# Mutating an antibody Fv against a Nocardia ArsR/SmtB transcription factor

A polar protein surface poses a problem of exchange. Its charged and hydrogen-bonding groups are already satisfied by water, and a binder must offer something comparable for each one it covers. The site considered here, on an ArsR/SmtB family transcription factor from Nocardia, is largely helical and mixes basic, acidic and neutral polar side chains with a few hydrophobic ones.

The target sequence is: MSERGVKGSDDDRVFKALASATRRRMLDALKAGSLTTGELCAQLPELDRTTVLQHLRVLEQAELVIGRKVGRERHLSLAPLPIKRIYDRWIGEYARAAVELLDELDSGT

The starting antibody Fv is: VH: EVKLVESGGGLVKPGGSLKLSCAASGFTFSDFSMSWVRQTPEKRLEWVATILNDGSFTYSLDSVKGRFTFFRDNARNTLYLQMSSLRSEDTAMYFCSRHDYNQTFKYWGQGTLVTVSS VL: DVLMTQTPLSLPVGLGDQASISCRSSQSLSYSKGNIYLEWYLQKPGQSPKLLIYKVSNRASGVPDRFSGSGSGTDFTLKISRVEAEDLGVYYCFQSNSEPPTFGGGTKLEIK

Modelled complex:
């Protein structure tokens, strides 16, 4: 797998981005629709703006958030594809294995 | 009760290296973003870098990118600044600061002086 | 980068007088939705800077109510209603609306 480190690095960026309660709150705020950077900052009053902007950089580097400039403002939207890739590869696959195990335990009596 | 103490400053020649430390106490270090801010001999204040609470990201002044490395050791409650390829314009008092609720530089250390001179 | 220009550079005042310090940004810090992240700091002689005002007009904990901040757009003001001897030092404005965050050049308050 190391010879394909670019692919593993992409997953690592997504897992690293999701490993923060603050960043997960930011993603939740964007699930309801696009927000400006200012609106997102206002929903995180426990943080200063420089901190919020840096969390946003981590999310953008993981391709979980996309920004689009409209006039003087930057509009932020959730980009769900990397999360779907993590679900397909790491969560759904293991959830199916767990269901199959339960079926085997149920039938192996 | 929040206390920040910088150390590691000194006199160094251009092109040299220096490692600054900021020892933190009186709060849960891993909960807060930290910054380096410097003050030039002309008394101008300049933000240098901010590092997230978990160390996952650092944003820094363009003029120091590639020369300064910022990191933190949350187990030791210490913020670090590794400087290399120092220039005379890097001469300044270097402060560490803890961010807070809607307040960028709420708490400051006393500073450590870096002098870059031939 | 957003340039923050402070006036005056030096402000001599008598004790008990009102002082007014101006900070102008090179671009508007106001948006249709969102806060204005403008802060004021005081650095007393021989000390580290201390936060006075955040988000234009909110006093930090422990800051006397004789300090007030106001402004919008590109123009911001710090007022001290009755200057006391302990107010001596250099005042800096600071913005974090646009990266990189930047300070003003400072205003030295002098007690005459």
């Amino acid at each position: 797998m190391s010879e394909r480190g670019v692919k593993g690095s992409d997953d690592d960026r997504v897992f690293k981005a999701l490993a923060s309660a603050t960043r997960r709150r930011m993603l939740d705020a964007l699930k309801a629709g696009s927000l400006t950077t200012g609106e997102l900052c206002a929903q995180l009053p426990e943080l200063d703006r420089t901190t919020v902007l840096q969390h946003l950089r981590v999310l953008e580097q993981a391709e979980l958030v996309i920004g689009r400039k409209v006039g003087r403002e930057r509009h932020l939207s959730l980009a769900p594809l990397p999360i779907k890739r993590i679900y397909d590869r790491w969560i759904g696959e293991y959830a199916r294995a767990a269901v199959e195990l339960l079926d085997e335990l149920d039938s192996g009596t | 009760e929040v206390k920040l103490v910088e150390s590691g400053g000194g006199l160094v020649k251009p092109g040299g290296s220096l490692k600054l430390s900021c020892a933190a106490s009186g709060f849960t270090f891993s909960d807060f973003s930290m910054s380096w801010v410097r003050q030039t001999p002309e008394k101008r204040l300049e933000w240098v870098a901010t590092i997230l609470n978990d160390g996952s990201f650092t944003y820094s002044l363009d003029s120091v990118k590639g020369r300064f490395t910022f990191f933190r050791d949350n187990a030791r409650n210490t913020l670090y600044l590794q400087m290399s390829s120092l220039r005379s314009e890097d001469t300044a008092m270097y402060f560490c600061s803890r961010h807070d609720y809607n307040q960028t530089f709420k708490y400051w250390g006393q500073g450590t002086l870096v002098t870059v001179s031939s | 980068d957003v340039l923050m220009t402070q006036t005056p550079l030096s402000l001599p005042v008598g004790l008990g007088d009102q002082a007014s310090i101006s900070c102008r940004s090179s671009q508007s810090l106001s948006y249709s939705k969102g806060n204005i992240y403008l802060e004021w700091y005081l650095q007393k002689p021989g000390q580290s800077p201390k936060l006075l005002i955040y988000k234009v007009s909110n006093r930090a904990s422990g800051v006397p109510d004789r300090f007030s901040g106001s402004g919008s757009g590109t123009d911001f003001t710090l007022k001290i209603s009755r200057v006391e001897a302990e107010d001596l030092g250099v005042y800096y404005c600071f913005q974090s609306n646009s990266e990189p965050p930047t300070f003003g050049g400072g205003t030295k308050l002098e007690i005459k």

All structures and binding effects described here are computed rather than measured. Residues are numbered sequentially along each chain. Each step mutates the parent, the best design so far, which is replaced only when a variant improves on it.

## 1. CDR-H3 and CDR-L1

When heavy-chain Y101->W + light-chain Y31->S is introduced, predicted binding declines sharply. In the parent, heavy-chain Y101 rests against target P45 and E46, and light-chain Y31 against target R72. The variant has no reliable binding geometry. The larger indole may fit poorly, or serine may remove a contact without replacing it, but the effects cannot be separated.

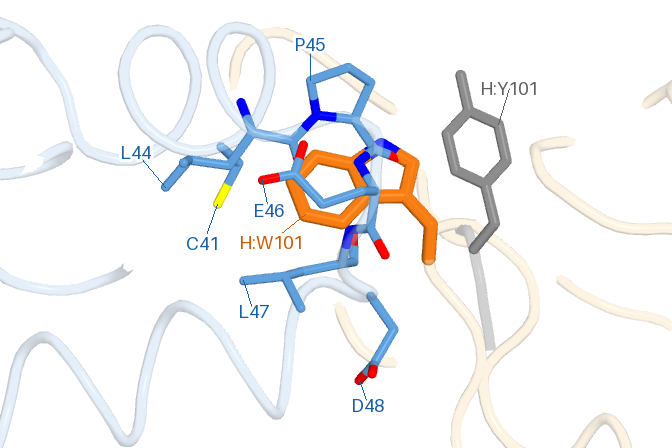
Heavy-chain Y101->W is overlaid on the parent pose near target P45 and E46, with the old side chain gray, the new one orange and target residues blue. Each close-up shows one of several predicted models, with close polar atoms joined by dashes; some don't hold up in repeat predictions, and the text doesn't count them.

## 2. Adjacent positions in CDR-H2

Upon heavy-chain L52->F + N53->T, the complex is predicted to form far less readily. Heavy-chain L52 lies against target Q54 and H55, whereas its neighbour N53 only grazes H55. The variant cannot be placed with confidence. Crowding by the rigid phenyl ring is plausible, although threonine could also disturb the loop.

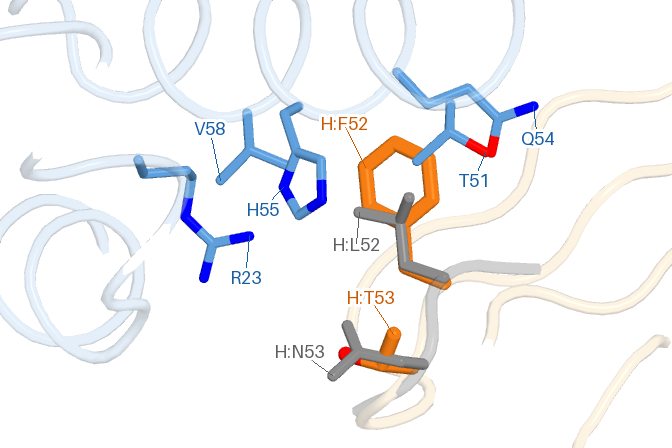
Heavy-chain L52->F + N53->T is overlaid on the parent pose beside target Q54 and H55.

## 3. A glutamate in CDR-L3

Against the target, the light-chain E99->Q variant is predicted to perform far worse than the parent. The glutamate contacts target L53 and forms a salt bridge with target R57. Glutamine has nearly the same shape yet yields no dependable pose, which suggests that the negative charge is what matters.

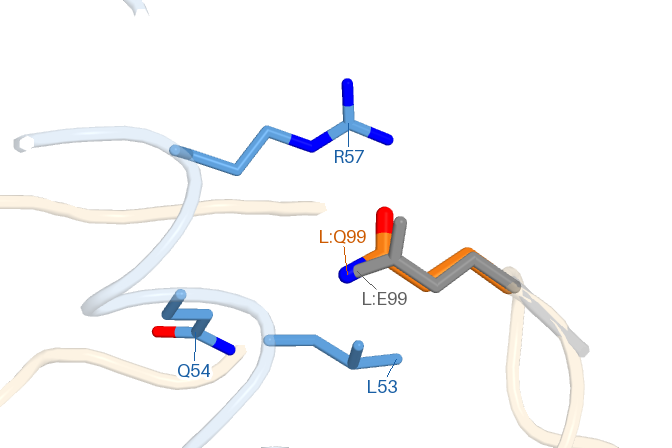
Light-chain E99->Q is superimposed on the parent pose near target L53 and R57.

## 4. A tyrosine hydroxyl in CDR-L1

The prediction for light-chain Y37->F is a large setback. The tyrosine lies against target R49, and removing only its hydroxyl leaves the binding geometry uncertain. No hydrogen bond from that hydroxyl to the target is evident, so the contacts do not explain this sensitivity.

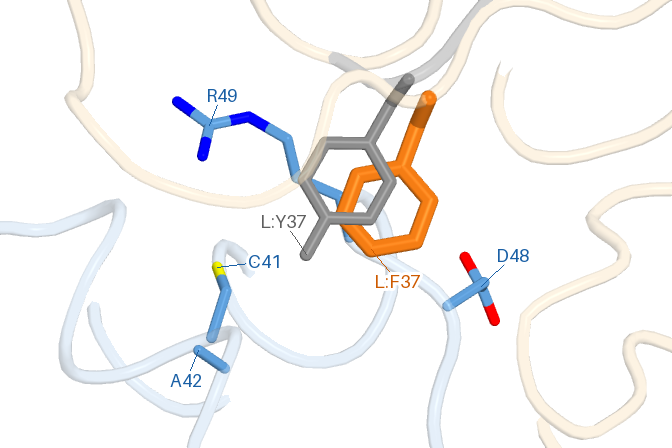
Light-chain Y37->F is overlaid on the parent pose near target C41 and R49.

## 5. Proline and glycine

When heavy-chain N53->P + light-chain Y31->G enters the parent, predicted binding falls steeply. The asparagine brushes target H55 and the tyrosine meets target R72, while the variant has no convincing placement. Proline restricts a backbone and glycine loosens it, so either loop may change shape.

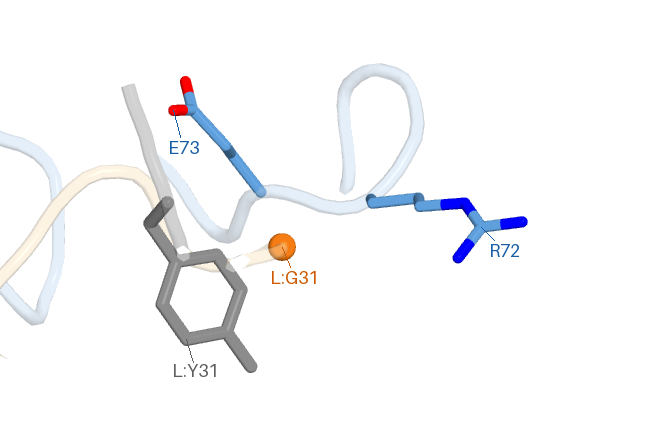
Light-chain Y31->G is shown with target R72 and E73.

## 6. Histidine at light-chain position 31

Upon light-chain Y31->H, the complex is expected to form less readily. No trustworthy pose shows whether the contact with target R72 survives. The smaller, mostly neutral imidazole may offer less packing than tyrosine without adding a compensating attraction.

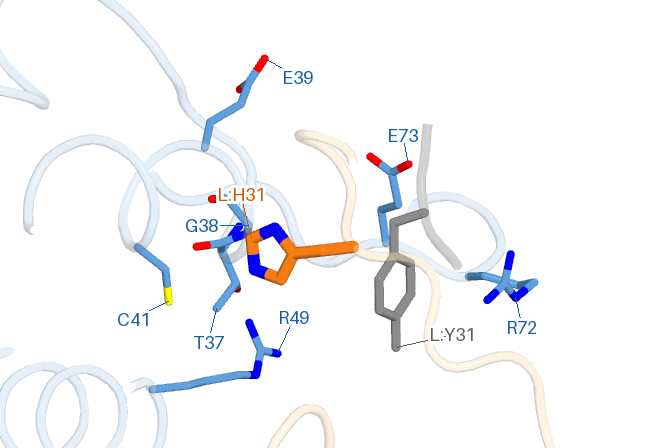
Light-chain Y31->H is superimposed on the parent pose near target R49, R72 and E73.

## 7. Glutamate at light-chain position 31

Against the target, the light-chain Y31->E variant is predicted to perform better than the parent. Packing against target R72 gives way to a salt bridge with target R49, while light-chain S32 loses a backbone hydrogen bond to target E73. The charge pair apparently outweighs both losses, supplying an attraction that serine, glycine and histidine cannot. This variant becomes the parent.

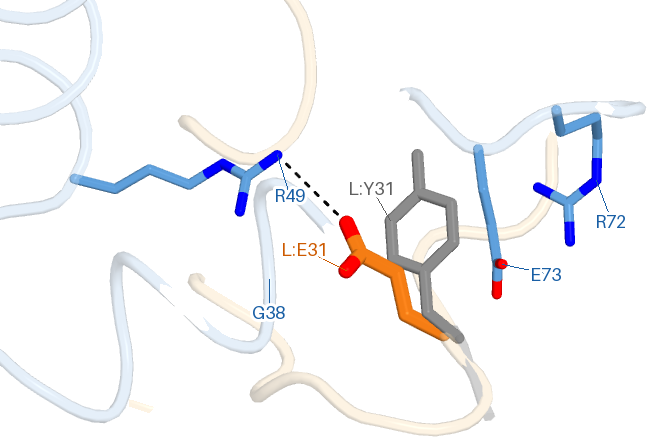
Light-chain Y31->E is shown with target R49, R72 and E73.

## 8. A proline in CDR-L3

For light-chain P101->W, the computed result is a major setback. The proline makes only marginal contact with target T50 in this parent, and the variant has no reliable pose. Light contact need not mean spare room: tryptophan may crowd the interface, or the loop may depend on proline's rigidity.

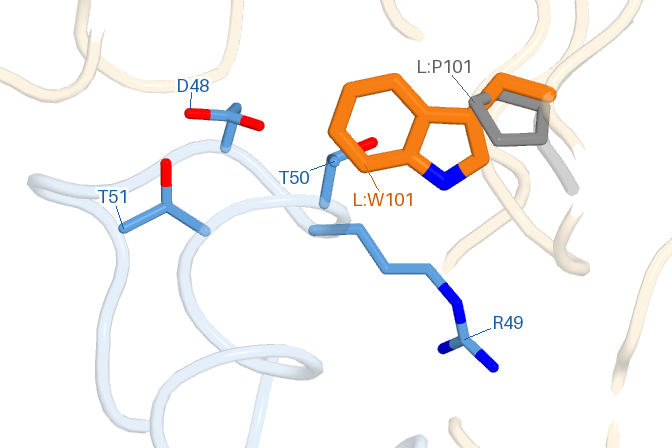
Light-chain P101->W is overlaid on the parent pose near target R49 and T50.

## 9. Threonine at light-chain position 37

When light-chain Y37->T is introduced, modelled binding declines greatly. The ring that meets target R49 is removed, and no secure placement emerges. Since phenylalanine keeps a ring, threonine keeps a hydroxyl, and both fare poorly, the position seems to need tyrosine's combination of reach and polarity.

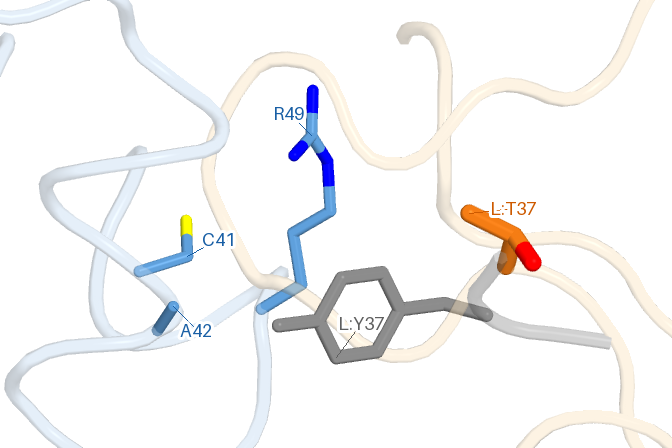
Light-chain Y37->T is laid over the parent pose beside target C41, A42 and R49.

## 10. CDR-H2 and CDR-L1

Upon heavy-chain I51->S + light-chain S30->T, the complex is predicted to form about as readily. Heavy-chain position 51 loses a glancing contact with target Q54. Light-chain position 30, which has no persistent contact in this parent, gains a backbone hydrogen bond to target R72. Elsewhere, heavy-chain Y59 gains packing against target R57, and heavy-chain N102 loses packing against target P45. These shifts appear to balance, and neither mutation is kept.

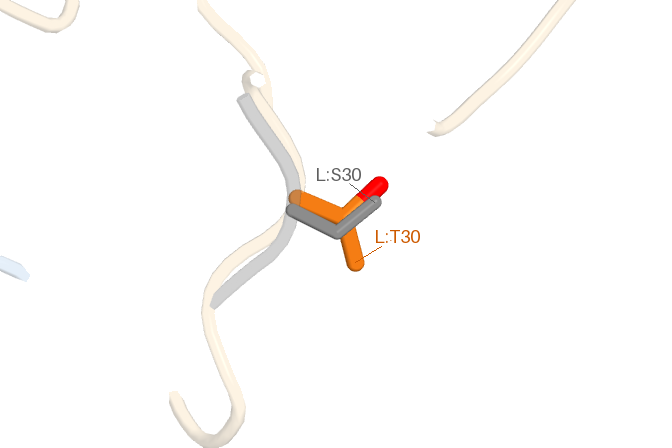
Light-chain S30->T is shown with no target residue near enough to draw.

## 11. Asparagine at heavy-chain position 52

Against the target, the heavy-chain L52->N variant is expected to perform much worse than the parent. Leucine's contact with target Q54 and H55 gives way to an undetermined pose. Asparagine is similar in size but polar, which suggests that an aliphatic surface is useful even against these polar target residues.

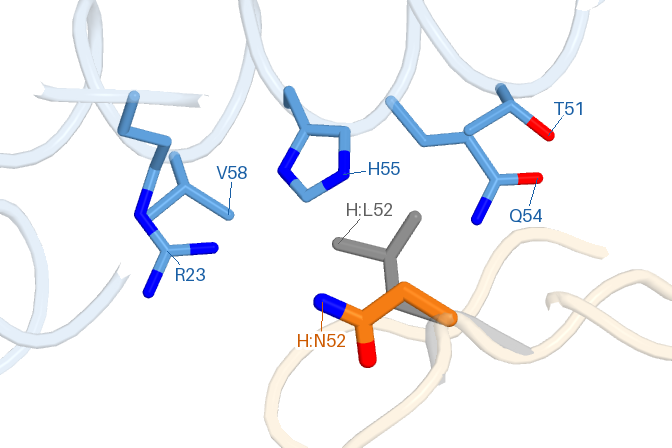
Heavy-chain L52->N is overlaid on the parent pose near target T51, Q54 and H55.

## 12. A serine in CDR-L1

Light-chain S32->T amounts to a neutral change in predicted binding. Both side chains hydrogen-bond to target E73, so the added methyl group appears tolerated but unproductive. The parent retains serine.

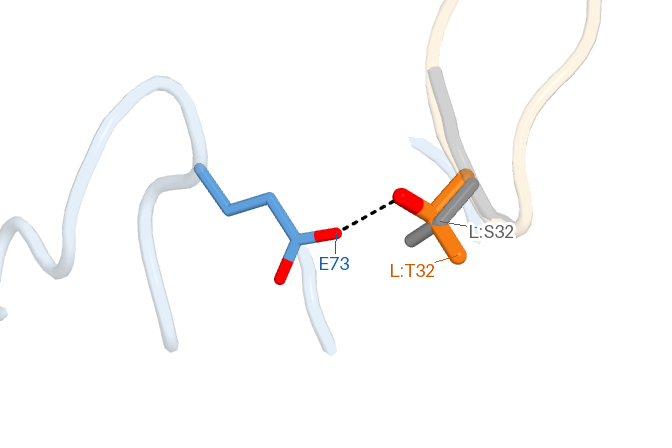
Light-chain S32->T is shown beside target E73.

## 13. Charges in CDR-H2 and CDR-L3

When heavy-chain S56->E + light-chain E99->K is introduced, predicted binding drops sharply. In the parent, heavy-chain S56 hydrogen-bonds to target R23 and, through its backbone, to target K16, while light-chain E99 pairs with target R57. The variant lacks a credible pose. Repulsion between the new lysine and that arginine would agree with step 3, although the heavy-chain mutation may contribute.

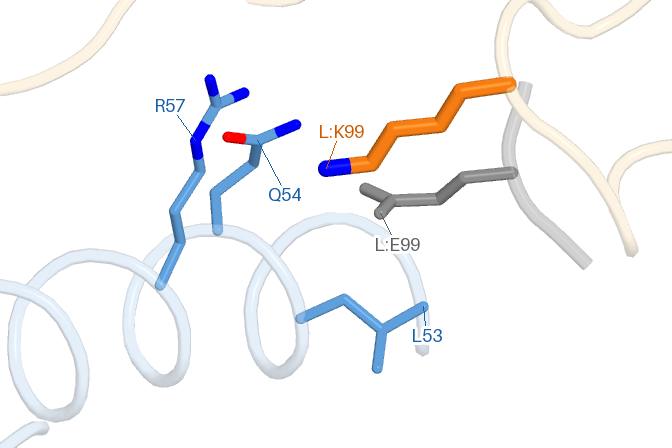
Light-chain E99->K is shown with target L53, Q54 and R57.

## 14. Lysines in CDR-H3 and CDR-L1

Upon heavy-chain N102->K + light-chain E31->K, the modelled complex forms far less readily. The asparagine touches target P45 and hydrogen-bonds to its backbone, and the glutamate pairs with target R49. The variant cannot be positioned reliably. Charge reversal beside the arginine is a likely cause, but neither lysine is tested alone.

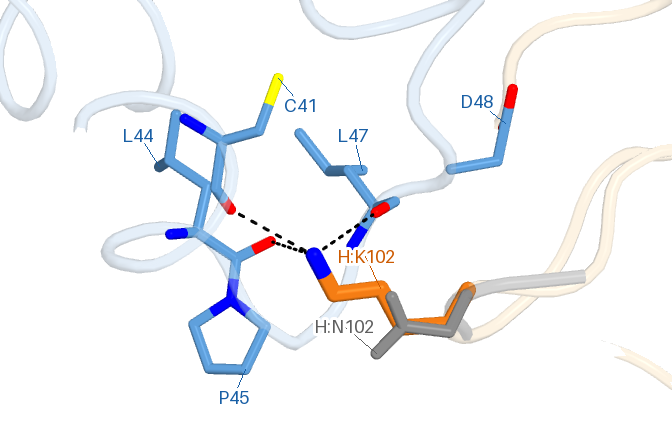
Heavy-chain N102->K is shown near target P45, L47 and D48.

## 15. A serine in CDR-L3

Against the target, the light-chain S96->G variant is predicted to perform worse than the parent. Serine's backbone hydrogen-bonds to target R49, whereas glycine merely skims target R49 and T50. Glycine has the same backbone bonding groups, so the serine side chain probably helps hold them in position.

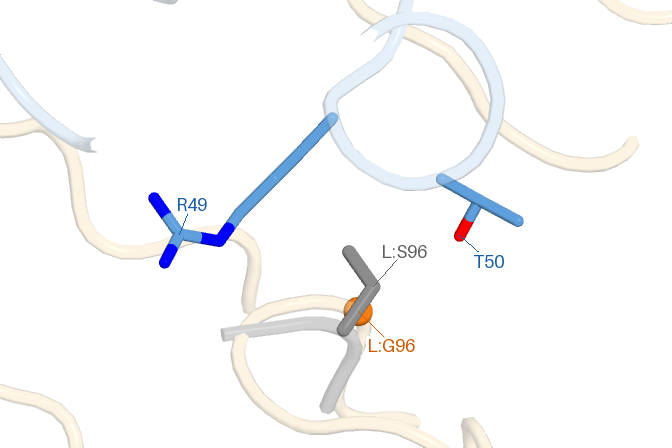
Light-chain S96->G is shown beside target R49 and T50.

## 16. Aromatic residues in CDR-H2

For heavy-chain F57->D + Y59->S, the prediction is a large improvement. The phenylalanine lies against target Q54, R57 and V58. Aspartate still contacts target Q54 and V58, but adds backbone and side-chain hydrogen bonds to Q54 and a salt bridge with target R57. Heavy-chain S59 preserves the tyrosine's contact with target Q54, and heavy-chain L52 now also reaches target T51.

Polar partners plausibly repay the desolvation of glutamine and arginine better than a phenyl ring does. The smaller serine may also help, so the gain belongs to the pair, and both mutations are carried forward.

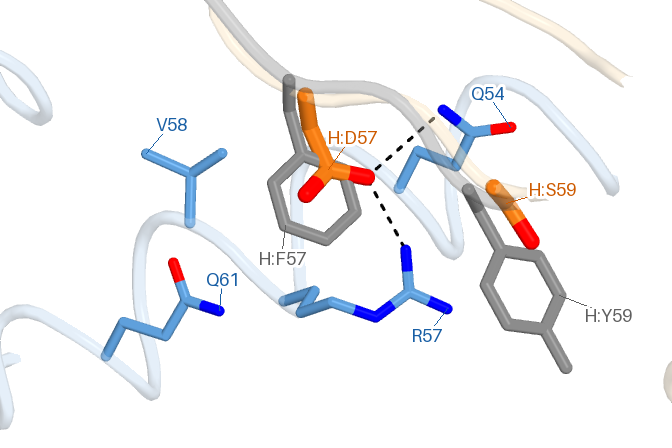
Heavy-chain F57->D + Y59->S is shown with target Q54, R57 and V58.

## 17. Leucine at heavy-chain position 101

When heavy-chain Y101->L is introduced, predicted binding holds steady. Leucine maintains the packing against target E46, suggesting that aromaticity is dispensable here. Heavy-chain N102 gains a hydrogen bond to the backbone of target L47 but loses its backbone-to-backbone bond with target P45. Heavy-chain S33 also loses packing against target T51, and light-chain K33 a backbone bond with target E39. The mutation is not retained.

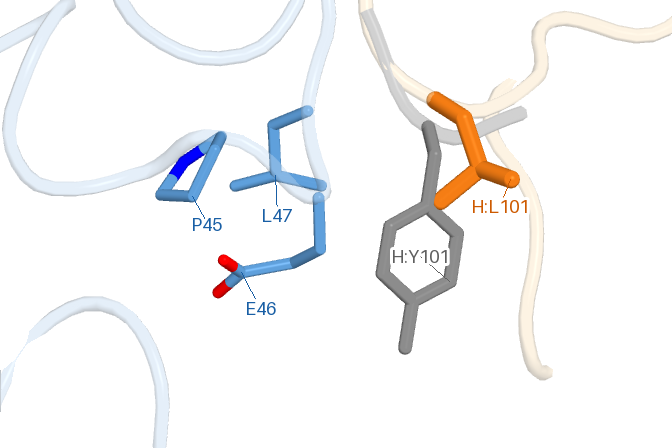
Heavy-chain Y101->L is shown near target P45, E46 and L47.

## 18. Hydroxyl side chains in CDR-H2 and CDR-H3

Upon heavy-chain S56->T + N102->S, the complex is predicted to form more readily. Threonine keeps the hydrogen bond to target R23 and exchanges a backbone bond to target K16 for packing against it. Heavy-chain S102 still hydrogen-bonds to the backbone of target P45, but gives up asparagine's other contacts there. Heavy-chain Y101 gains a backbone-to-backbone bond with target D48, while light-chain K33 loses one with target E39. The added methyl group, a resettled CDR-H3 or both could account for the gain. Both mutations are kept.

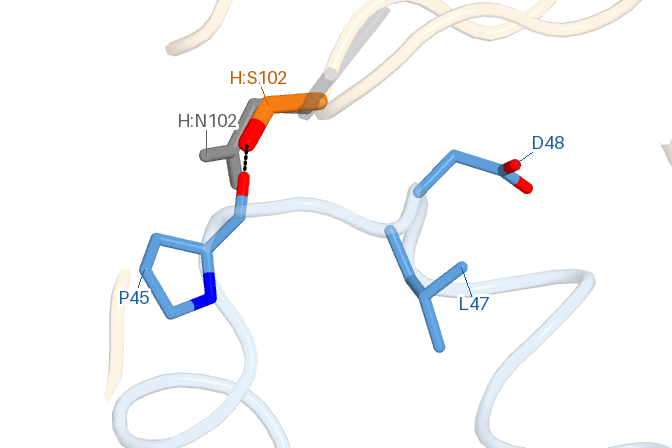
Heavy-chain N102->S is shown with target P45, L47 and D48.

## The resulting design and the preferences of the site

The best design combines light-chain Y31->E with heavy-chain S56->T + F57->D + Y59->S + N102->S. It is predicted to bind far better than the starting Fv, and its interface is modelled with confidence.

Its sequence is: VH: EVKLVESGGGLVKPGGSLKLSCAASGFTFSDFSMSWVRQTPEKRLEWVATILNDGTDTSSLDSVKGRFTFFRDNARNTLYLQMSSLRSEDTAMYFCSRHDYSQTFKYWGQGTLVTVSS VL: DVLMTQTPLSLPVGLGDQASISCRSSQSLSESKGNIYLEWYLQKPGQSPKLLIYKVSNRASGVPDRFSGSGSGTDFTLKISRVEAEDLGVYYCFQSNSEPPTFGGGTKLEIK

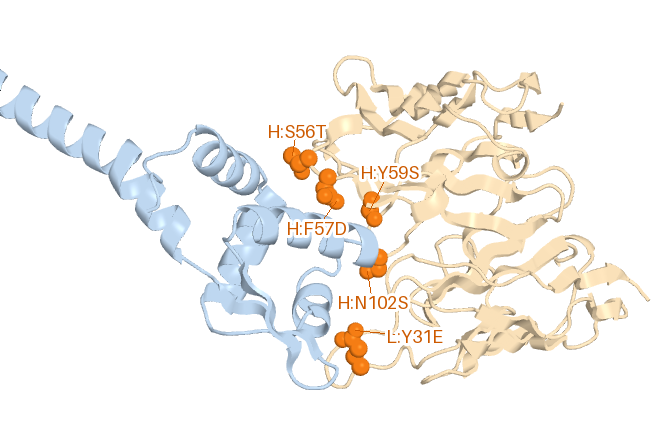
The final complex shows the target in pale blue and the binder in pale orange, with side chains that differ from the start as orange spheres.

The predictions favor carboxylates facing the target's arginines: light-chain E31 at target R49, and light-chain E99 and heavy-chain D57 at target R57. Further salt bridges, untested by mutation, join heavy-chain D54 to target R23 and light-chain K33 to target E39. Heavy-chain S33 and H99, likewise unmutated, hydrogen-bond to target T51.

Around these charges, the models prefer leucine at heavy-chain 52, a complete tyrosine at light-chain 37, and serine and proline at light-chain 96 and 101. Small hydroxyl side chains suit heavy-chain 56, 59 and 102, although each was adopted as part of a pair. There is some latitude at light-chain 32, which accepts serine or threonine, and at heavy-chain 101, which accepts tyrosine or leucine. The predictions argue against neutralizing or reversing the acidic contacts, placing large rings at heavy-chain 52 or light-chain 101, and using glycine where the CDR-L3 backbone bonds to the target.